Student: The target is a glutaredoxin from Desulfobotulus: MKGTDQNKSDQNKSDTVTLYSLSTCSHCKSTKQLLNECSVAYSFTDVDMLDQEERALILKELRELNPRCSFPTIVINDRVIVGFRENEIREALGL

The starting binder is a nanobody: QVQLVESGGGLVQPGRSLRLSCAASGYNISPLSTAWYRQAPGKQRELVASIWLGNKIDYADSVKGRFTISRDNGKNTVYLQMNSLKPEDTAVYYCNVGRGDYWGQGTQVTVSS

Predicted starting complex, target first:
């Protein structure tokens, strides 16, 4: 039933970080690990853990952001990064 | 399924403020686009403020600088802070989630002396 998790509310108003992921995807796990190690507040949605209706809603919107609808897709403020691109993620976060 | 319940509307004098709330139940709305629309009598429904996917925030020109959209993911709630209200802001305000998939019932805002 759980496919969406809130990793602490966004108390840090300098960045808003949202991760679209699959629970079993290695690049998604690497992305979560990087964010956790850097103490970045973020929210994530493991799309494969959602029921069919909720997954369809999210995929419909995600396709507007990332036409390939691939994972991970991370949104840092207004910047979209597709895939585990560590250097780009660090740059977007000022790390 | 998402159910949306708006609150905070009412009758206020010009220049005053109101804060609208849209409480969502069912799905978590944090990974979805959220928006406020309004519809005055005899007019088409128009976008007022939105938080699109990608955290892009848009405002209608007529409300920029006066209205602020925000979201509290912990409460699964979207807000619209409306300052410096004008008679032309009089409308039914609707909460929208999922780019048109879910709508609230609407809350009336009337700005009148």
């Amino acid at each position: 039933m759980k496919g969406t998790d809130q990793n602490k509310s966004d108390q840090n108003k300098s960045d808003t970080v949202t991760l679209y992921s699959l629970s079993t995807c290695s690049h998604c796990k690497s992305t979560k690990q990087l964010l956790n190690e850097c103490s970045v507040a973020y929210s994530f949605t493991d799309v494969d853990m959602l029921d069919q209706e909720e997954r369809a809603l999210i995929l419909k919107e995600l396709r507007e952001l990332n036409p390939r609808c691939s994972f991970p897709t991370i949104v840092i403020n207004d910047r979209v990064i597709v895939g585990f691109r560590e250097n780009e993620i660090r740059e977007a976060l000022g790390l | 399924q998402v159910q949306l319940v708006e609150s905070g509307g009412g009758l206020v004098q010009p220049g005053r403020s109101l804060r609208l709330s849209c409480a969502a139940s069912g799905y978590n709305i944090s990974p979805l686009s959220t928006a406020w629309y309004r519809q005055a009598p005899g007019k088409q429904r128009e976008l007022v403020a939105s938080i699109w996917l990608g955290n892009k925030i848009d405002y209608a020109d007529s409300v920029k600088g006066r209205f602020t959209i925000s979201r509290d993911n912990g409460k699964n709630t979207v807000y619209l802070q409306m300052n410096s209200l004008k008679p032309e802001d009089t409308a039914v305000y609707y909460c929208n989630v999922g780019r048109g998939d879910y709508w609230g019932q609407g809350t009336q805002v009337t700005v009148s002396s």

Numbering runs sequentially along each chain, with no antibody scheme. Where is the site?

Tutor: It spans the target's helical stretch from Glu53 to Leu65, strand residues including Tyr20, and loop residues around Asn77. The structures are computed rather than measured, and so is every judgment that a change strengthens, weakens or maintains binding.

Student: What happens to affinity when the binder's asparagine 28 changes to serine?

Tutor: Predicted affinity holds steady. In CDR1, Asn28 rests against the target's Thr4, while the shorter serine only grazes Thr4 and Glu54. That contact seems to matter little. The starting design remains the running best.

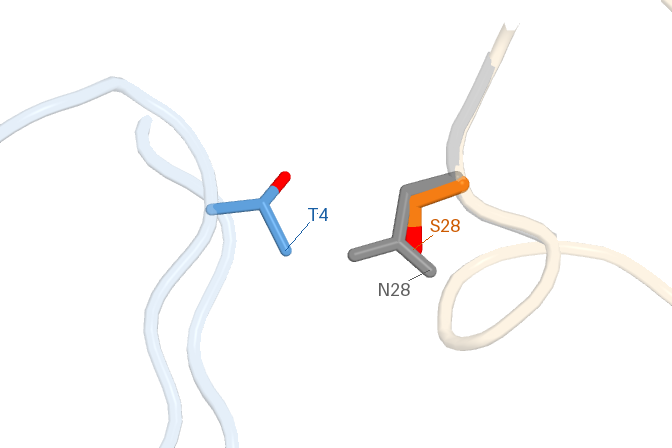
Asparagine 28 to serine near the target's Thr4, with the old side chain gray, the new one orange and target residues blue. The close-ups each come from a single predicted structure, whose polar contacts are dashed; the discussion ignores those that don't recur across predictions.

Student: My budget only covers improved binding. Does tyrosine 27 to histidine, with glycine 54 to asparagine and glycine 98 to lysine, qualify?

Tutor: It doesn't; predicted binding drops sharply. Tyr27 in CDR1 hydrogen-bonds to the target's Asp51 and Glu53 and lies against Glu54 and Leu57. The glycines, in CDR2 and CDR3, only skim the target. The mutant has no reliable placement, so I can't single out a cause.

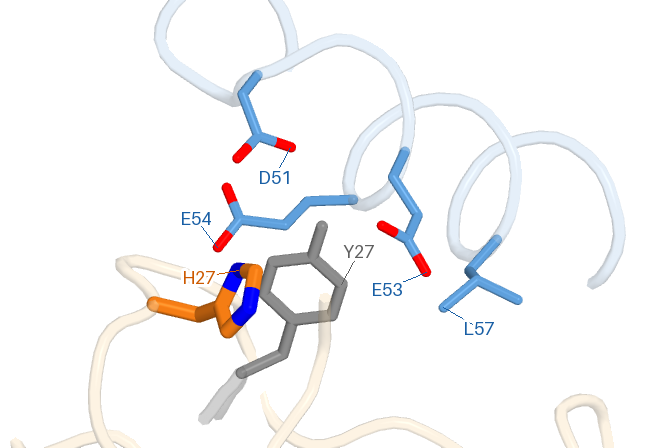
Tyrosine 27 to histidine, with the target's Asp51, Glu53, Glu54 and Leu57.

Student: Would serine 33 to lysine make a stronger or weaker binder?

Tutor: Stronger, by prediction. This CDR1 position gives up its side-chain hydrogen bond to the target's Glu61 but keeps the backbone one. The binder's Trp52 now meets Glu61 and Glu64, though a few contacts elsewhere go. A positive charge may suit this acidic helix, but no salt bridge from the lysine appears. This becomes the running best.

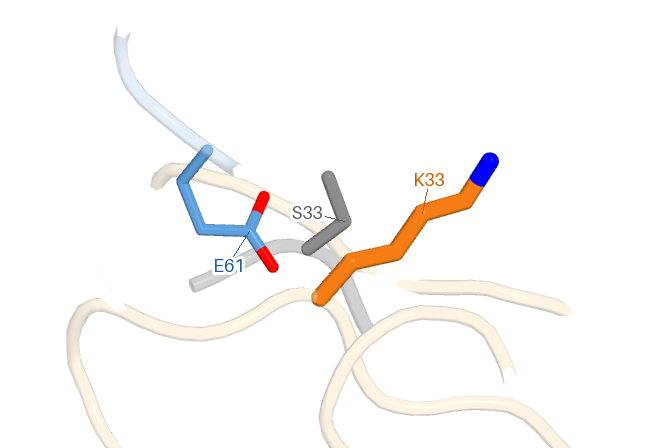
Serine 33 to lysine beside the target's Glu61.

Student: How does affinity respond to leucine 32 to arginine, lysine 56 to asparagine and aspartate 101 to glutamate together?

Tutor: It is predicted to fall steeply. In the running best, Leu32 in CDR1 sits against the target's Leu57 and Glu61. Lys56 in CDR2 forms a salt bridge with the target's Asp78, and Asp101 in CDR3 forms one with its Lys60. All are disturbed at once, and no dependable complex emerges.

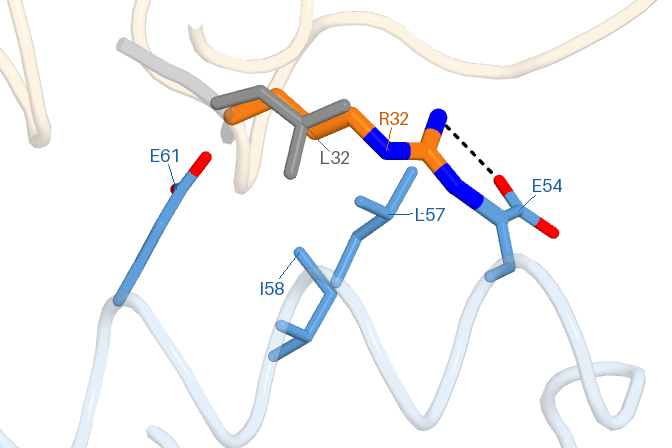
Leucine 32 to arginine, with the target's Glu54, Leu57, Ile58 and Glu61.

Student: Does glycine 54 to tyrosine earn a place in my budget?

Tutor: No; computed binding goes down. The glycine has no persistent contact, and the tyrosine reaches the target's Thr16. But the binder's Asn55 loses Thr16, its Gln1 loses Glu53, and its Arg99 loses a backbone hydrogen bond to Lys60. The ring may be nudging the whole binder aside.

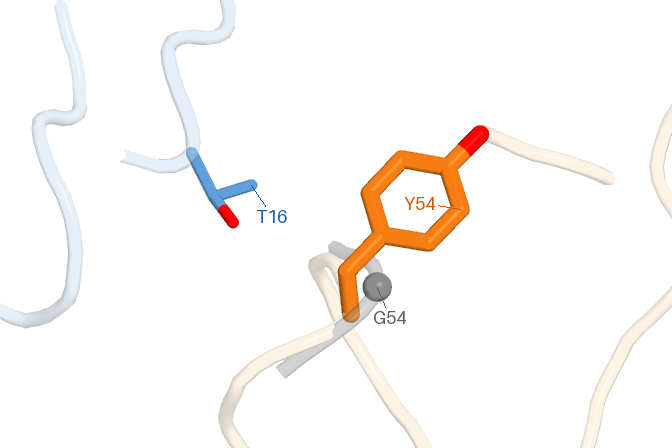
Glycine 54 to tyrosine beside the target's Thr16.

Student: Stronger or weaker with proline 31 to phenylalanine, glycine 54 to tyrosine and lysine 56 to phenylalanine?

Tutor: Stronger in the prediction. Pro31 in CDR1 leans on the target's Ile58. Phe31 also covers Thr18, Tyr20, Ser43, Phe44 and Thr45, and its backbone hydrogen-bonds to Tyr20. Tyr54 reaches Thr16, while Phe56 trades the Asp78 salt bridge for a faint touch on Leu65. The binder's Val2 and Asn28 gain backbone hydrogen bonds to the target's Glu53 and Glu54.

A broad ring filling the space between strands and helix is a plausible explanation, especially as Tyr54 alone does harm, but Phe31 isn't isolated. All three changes enter the running best.

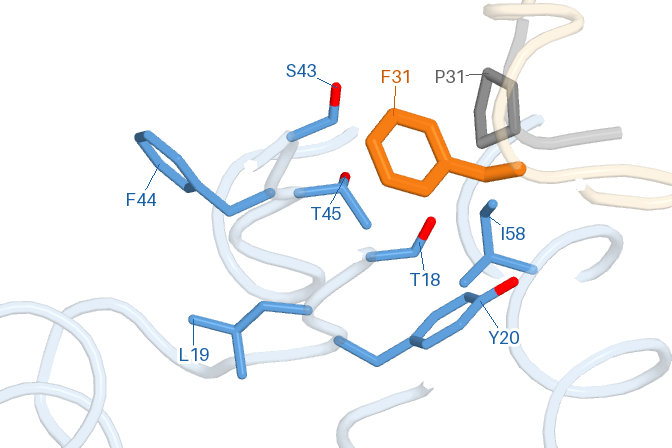
Proline 31 to phenylalanine among the target's Thr18, Leu19, Tyr20, Ser43, Phe44, Thr45 and Ile58.

Student: What does phenylalanine 56 to tyrosine do to affinity?

Tutor: Modelled affinity stays level. Phenylalanine brushes the target's Leu65 and tyrosine brushes Asp78, so the added hydroxyl apparently finds little to do. Phe56 stays.

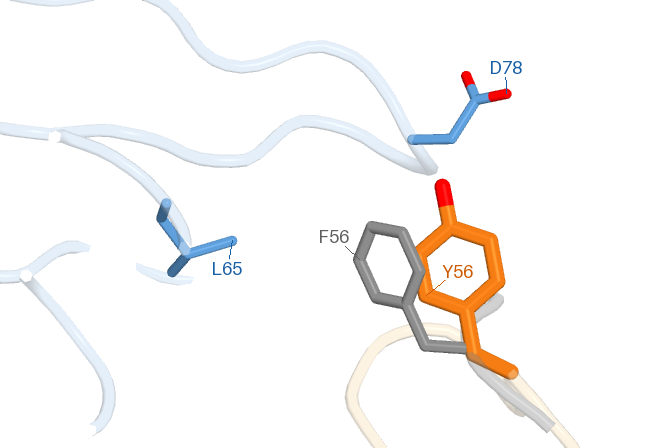
Phenylalanine 56 to tyrosine near the target's Leu65 and Asp78.

Student: Is tyrosine 27 to proline worth paying for?

Tutor: It isn't; predicted binding declines. Proline keeps the contact with the target's Glu54 and adds Leu57, but the backbone hydrogen bonds from the binder's Val2 to Glu53 and Phe31 to Tyr20 disappear. Proline restricts the backbone and may distort CDR1.

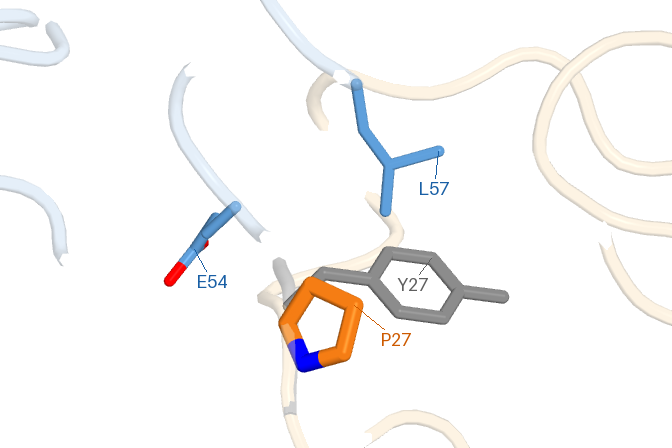
Tyrosine 27 to proline, with the target's Glu54 and Leu57.

Student: How would you call tyrosine 27 to histidine, leucine 32 to threonine and tyrosine 102 to isoleucine?

Tutor: Much weaker, as computed. Tyr27 lies against the target's Glu54, and Leu32 against Leu57, Ile58 and Glu61. Tyr102 in CDR3 covers Leu57 and hydrogen-bonds to Glu53, which isoleucine's side chain cannot do. These changes may loosen the hold on the helix, but without a trustworthy structure the blame can't be divided.

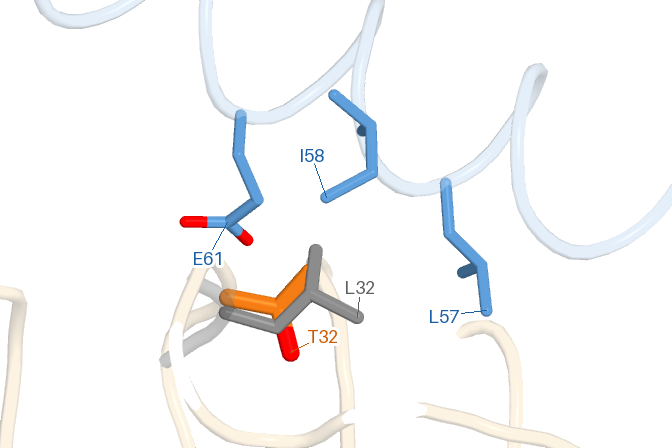
Leucine 32 to threonine, laid onto the running best's pose, with the target's Leu57, Ile58 and Glu61.

Student: Where does affinity go with leucine 53 to arginine and aspartate 101 to threonine?

Tutor: Far down, the prediction says. Leu53 in CDR2 nestles against the target's Thr18, Leu65 and Val75, a largely nonpolar patch that probably suits arginine poorly. Threonine lacks the charge for Asp101's salt bridge to the target's Lys60. Either could matter, and the mutant's position is uncertain.

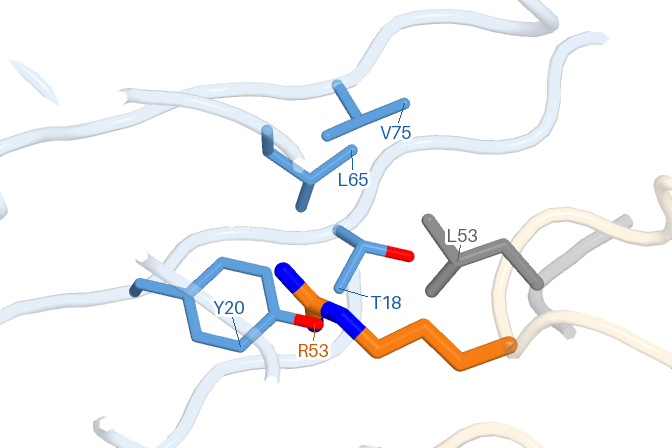
Leucine 53 to arginine, laid onto the running best's pose, with the target's Thr18, Tyr20, Leu65 and Val75.

Student: Does phenylalanine 56 to tyrosine plus aspartate 101 to tryptophan qualify for the budget?

Tutor: No; predicted binding is far lower, with no reliable pose. Phe56 only brushes the target's Leu65, and Tyr56 alone is neutral. That points to Trp101, which puts a bulky, uncharged ring where aspartate pairs with the target's Lys60.

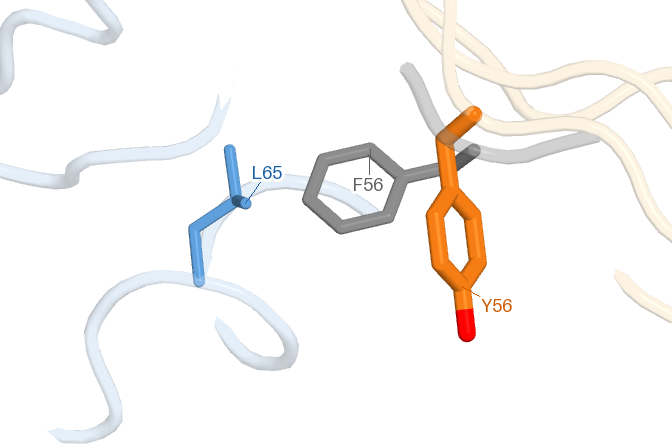
Phenylalanine 56 to tyrosine, laid onto the running best's pose, near the target's Leu65.

Student: Is the binder stronger or weaker with serine 30 to valine and tryptophan 52 to phenylalanine?

Tutor: Stronger, as modelled. Ser30 in CDR1 has no lasting contact, and valine just reaches the target's Thr18 and Ser43. In CDR2, Phe52 keeps tryptophan's contacts with Glu61 and Leu65 but lets go of Glu64. These small shifts don't explain the gain or say which change supplies it. Both join the running best.

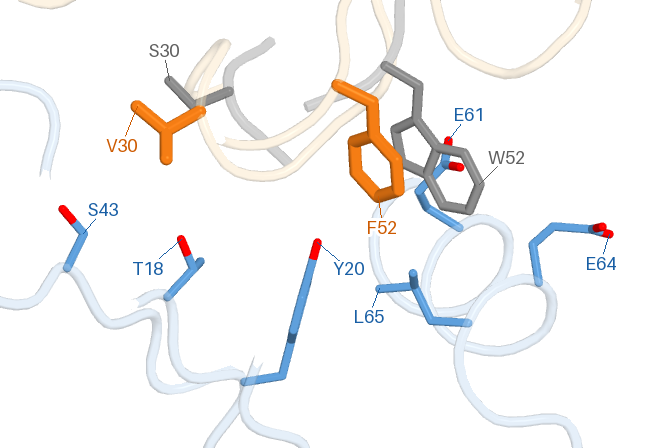
Tryptophan 52 to phenylalanine and serine 30 to valine, with the target's Thr18, Tyr20, Ser43, Glu61, Glu64 and Leu65.

Student: What happens to affinity with phenylalanine 31 to proline and leucine 53 to alanine?

Tutor: Predicted affinity falls a long way. Proline retains the target's Tyr20 and Ile58 but gives up Thr18 and Ser43 through Thr45. Leu53 covers Thr18, Tyr20, Leu65 and Val75, whereas alanine scarcely reaches Val75 and Asn77. The binder's Tyr27 regains hydrogen bonds as Val2 and Asn28 lose theirs. Shrinking both side chains probably leaves the target's strands poorly covered.

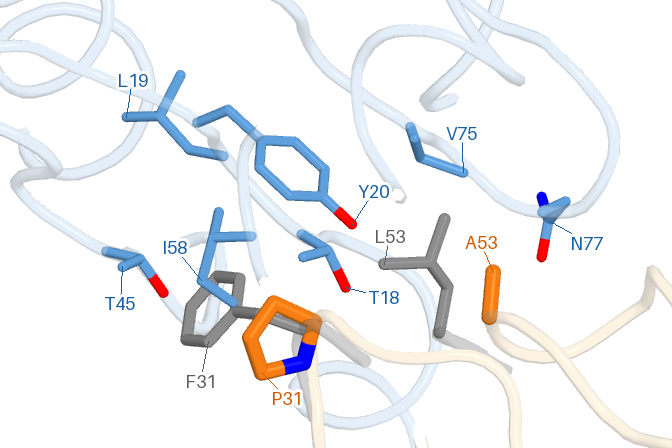
Phenylalanine 31 to proline and leucine 53 to alanine, with the target's Thr18, Tyr20, Thr45, Ile58, Val75 and Asn77.

Student: Should I spend on asparagine 55 to glutamate?

Tutor: No; computed binding is flat. This CDR2 position loses its hydrogen bond to the target's Asn77, but glutamate still rests against Asn77 and adds Asp78. That bond appears dispensable. Asn55 stays.

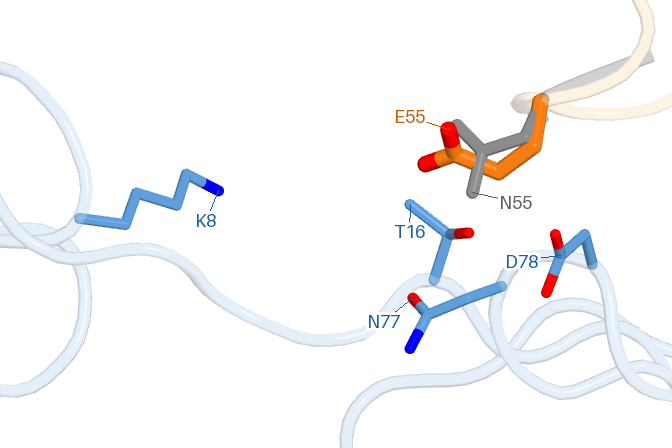
Asparagine 55 to glutamate near the target's Lys8, Thr16, Asn77 and Asp78.

Student: Stronger or weaker after tyrosine 27 to proline and phenylalanine 56 to tryptophan?

Tutor: Weaker, by prediction. Phe56 now lies against the target's Val75 and Asp78, and tryptophan adds Leu65. Proline again adds Leu57, but the binder's Asn28 loses its backbone hydrogen bond to Glu54. Since Pro27 does harm alone in an earlier design, it is the likelier cause.

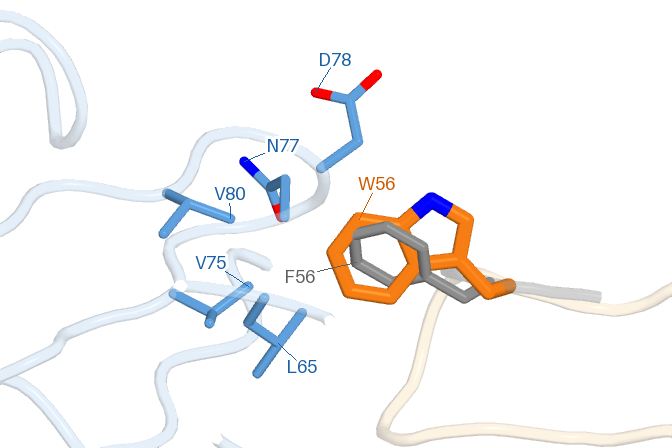
Phenylalanine 56 to tryptophan, with the target's Leu65, Val75, Asn77, Asp78 and Val80.

Student: And affinity with tyrosine 54 to phenylalanine and aspartate 101 to asparagine?

Tutor: It is expected to fall sharply. Position 54 keeps the target's Thr16 but loses Asp15. Asn101 touches Leu57 and has no salt bridge to Lys60, and the binder's Val2 and Asn28 lose their backbone hydrogen bonds. Asparagine is nearly aspartate's shape, so I suspect the missing charge, though the lost hydroxyl at 54 could contribute.

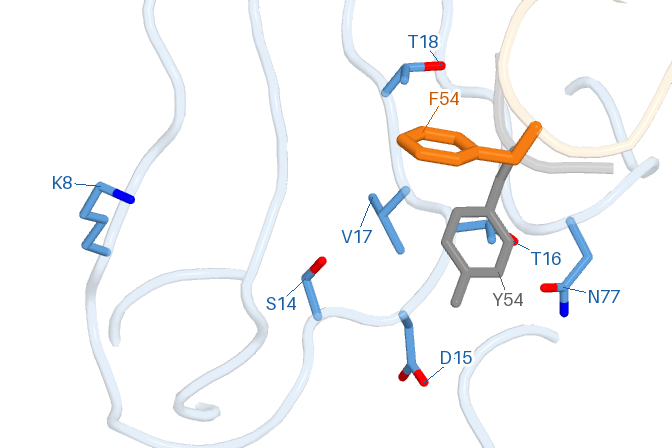
Tyrosine 54 to phenylalanine near the target's Lys8, Asp15, Thr16, Thr18 and Asn77.

Student: Does lysine 33 to arginine make the budget?

Tutor: It doesn't; predicted binding is about the same. Lys33's backbone hydrogen-bonds to the target's Glu61, while arginine only grazes that residue. Perhaps the shared positive charge matters more than the exact contact. Lys33 stays.

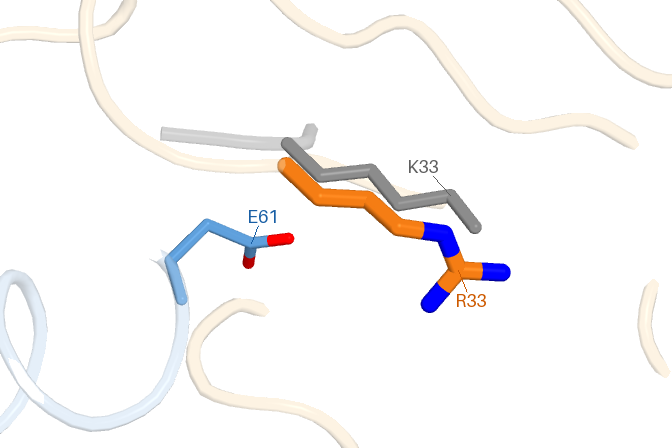
Lysine 33 to arginine beside the target's Glu61.

Student: Would leucine 32 to asparagine be stronger or weaker?

Tutor: Much weaker in the prediction, with no credible placement. Leu32 fits against the target's Leu57, Ile58 and Glu61, and a polar amide presumably can't replace that hydrophobic packing. This lone change also fits the poor showing of the mutants carrying Arg32 or Thr32.

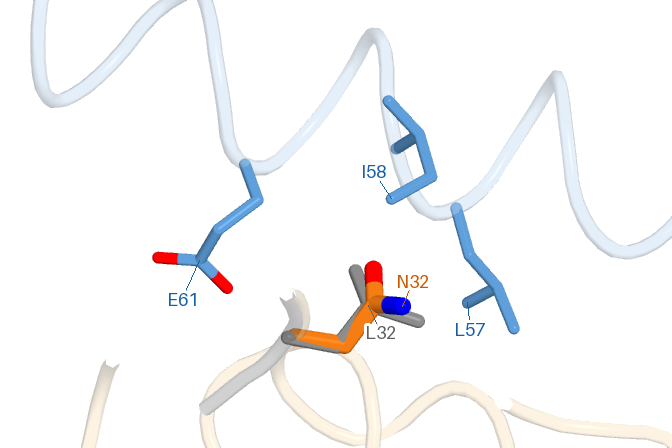
Leucine 32 to asparagine, laid onto the running best's pose, with the target's Leu57, Ile58 and Glu61.

Student: Which design is best overall?

Tutor: The one carrying Val30, Phe31, Lys33, Phe52, Tyr54 and Phe56. It is predicted to bind far better than the start, with a confidently modelled interface: QVQLVESGGGLVQPGRSLRLSCAASGYNIVFLKTAWYRQAPGKQRELVASIFLYNFIDYADSVKGRFTISRDNGKNTVYLQMNSLKPEDTAVYYCNVGRGDYWGQGTQVTVSS

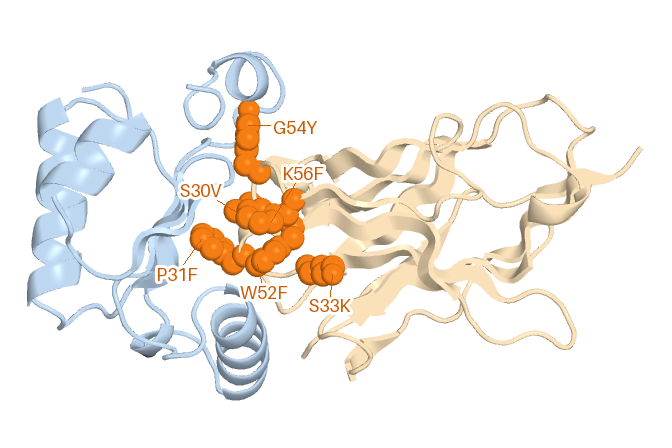
The final complex, with the target pale blue, the binder pale orange and side chains that differ from the start as orange spheres.

Student: So what does this target want from a binder?

Tutor: The predictions favor a hydrophobic center: the binder's Leu32 on the target's Leu57 and Ile58, an aromatic ring at 31 across Tyr20 and the neighboring strand, and Leu53 against Leu65 and Val75, with Phe52 alongside. Of these, only Leu32 is tested alone.

Around that center, they favor lysine or arginine at 33 near the target's Glu61, and Asp101 paired with its Lys60. Every mutant replacing Asp101 fares badly, even with glutamate, although each carries other changes. In the best design, the binder's Tyr102 also bonds to the target's Glu53, and Arg99 pairs with Glu61.

Binder positions 28, 55 and 56 tolerate some substitution, and Tyr54 appears acceptable only in combination. The predictions argue against polar residues at 32, proline at 27, shrinking 31 and 53 together, and giving up the aspartate at 101.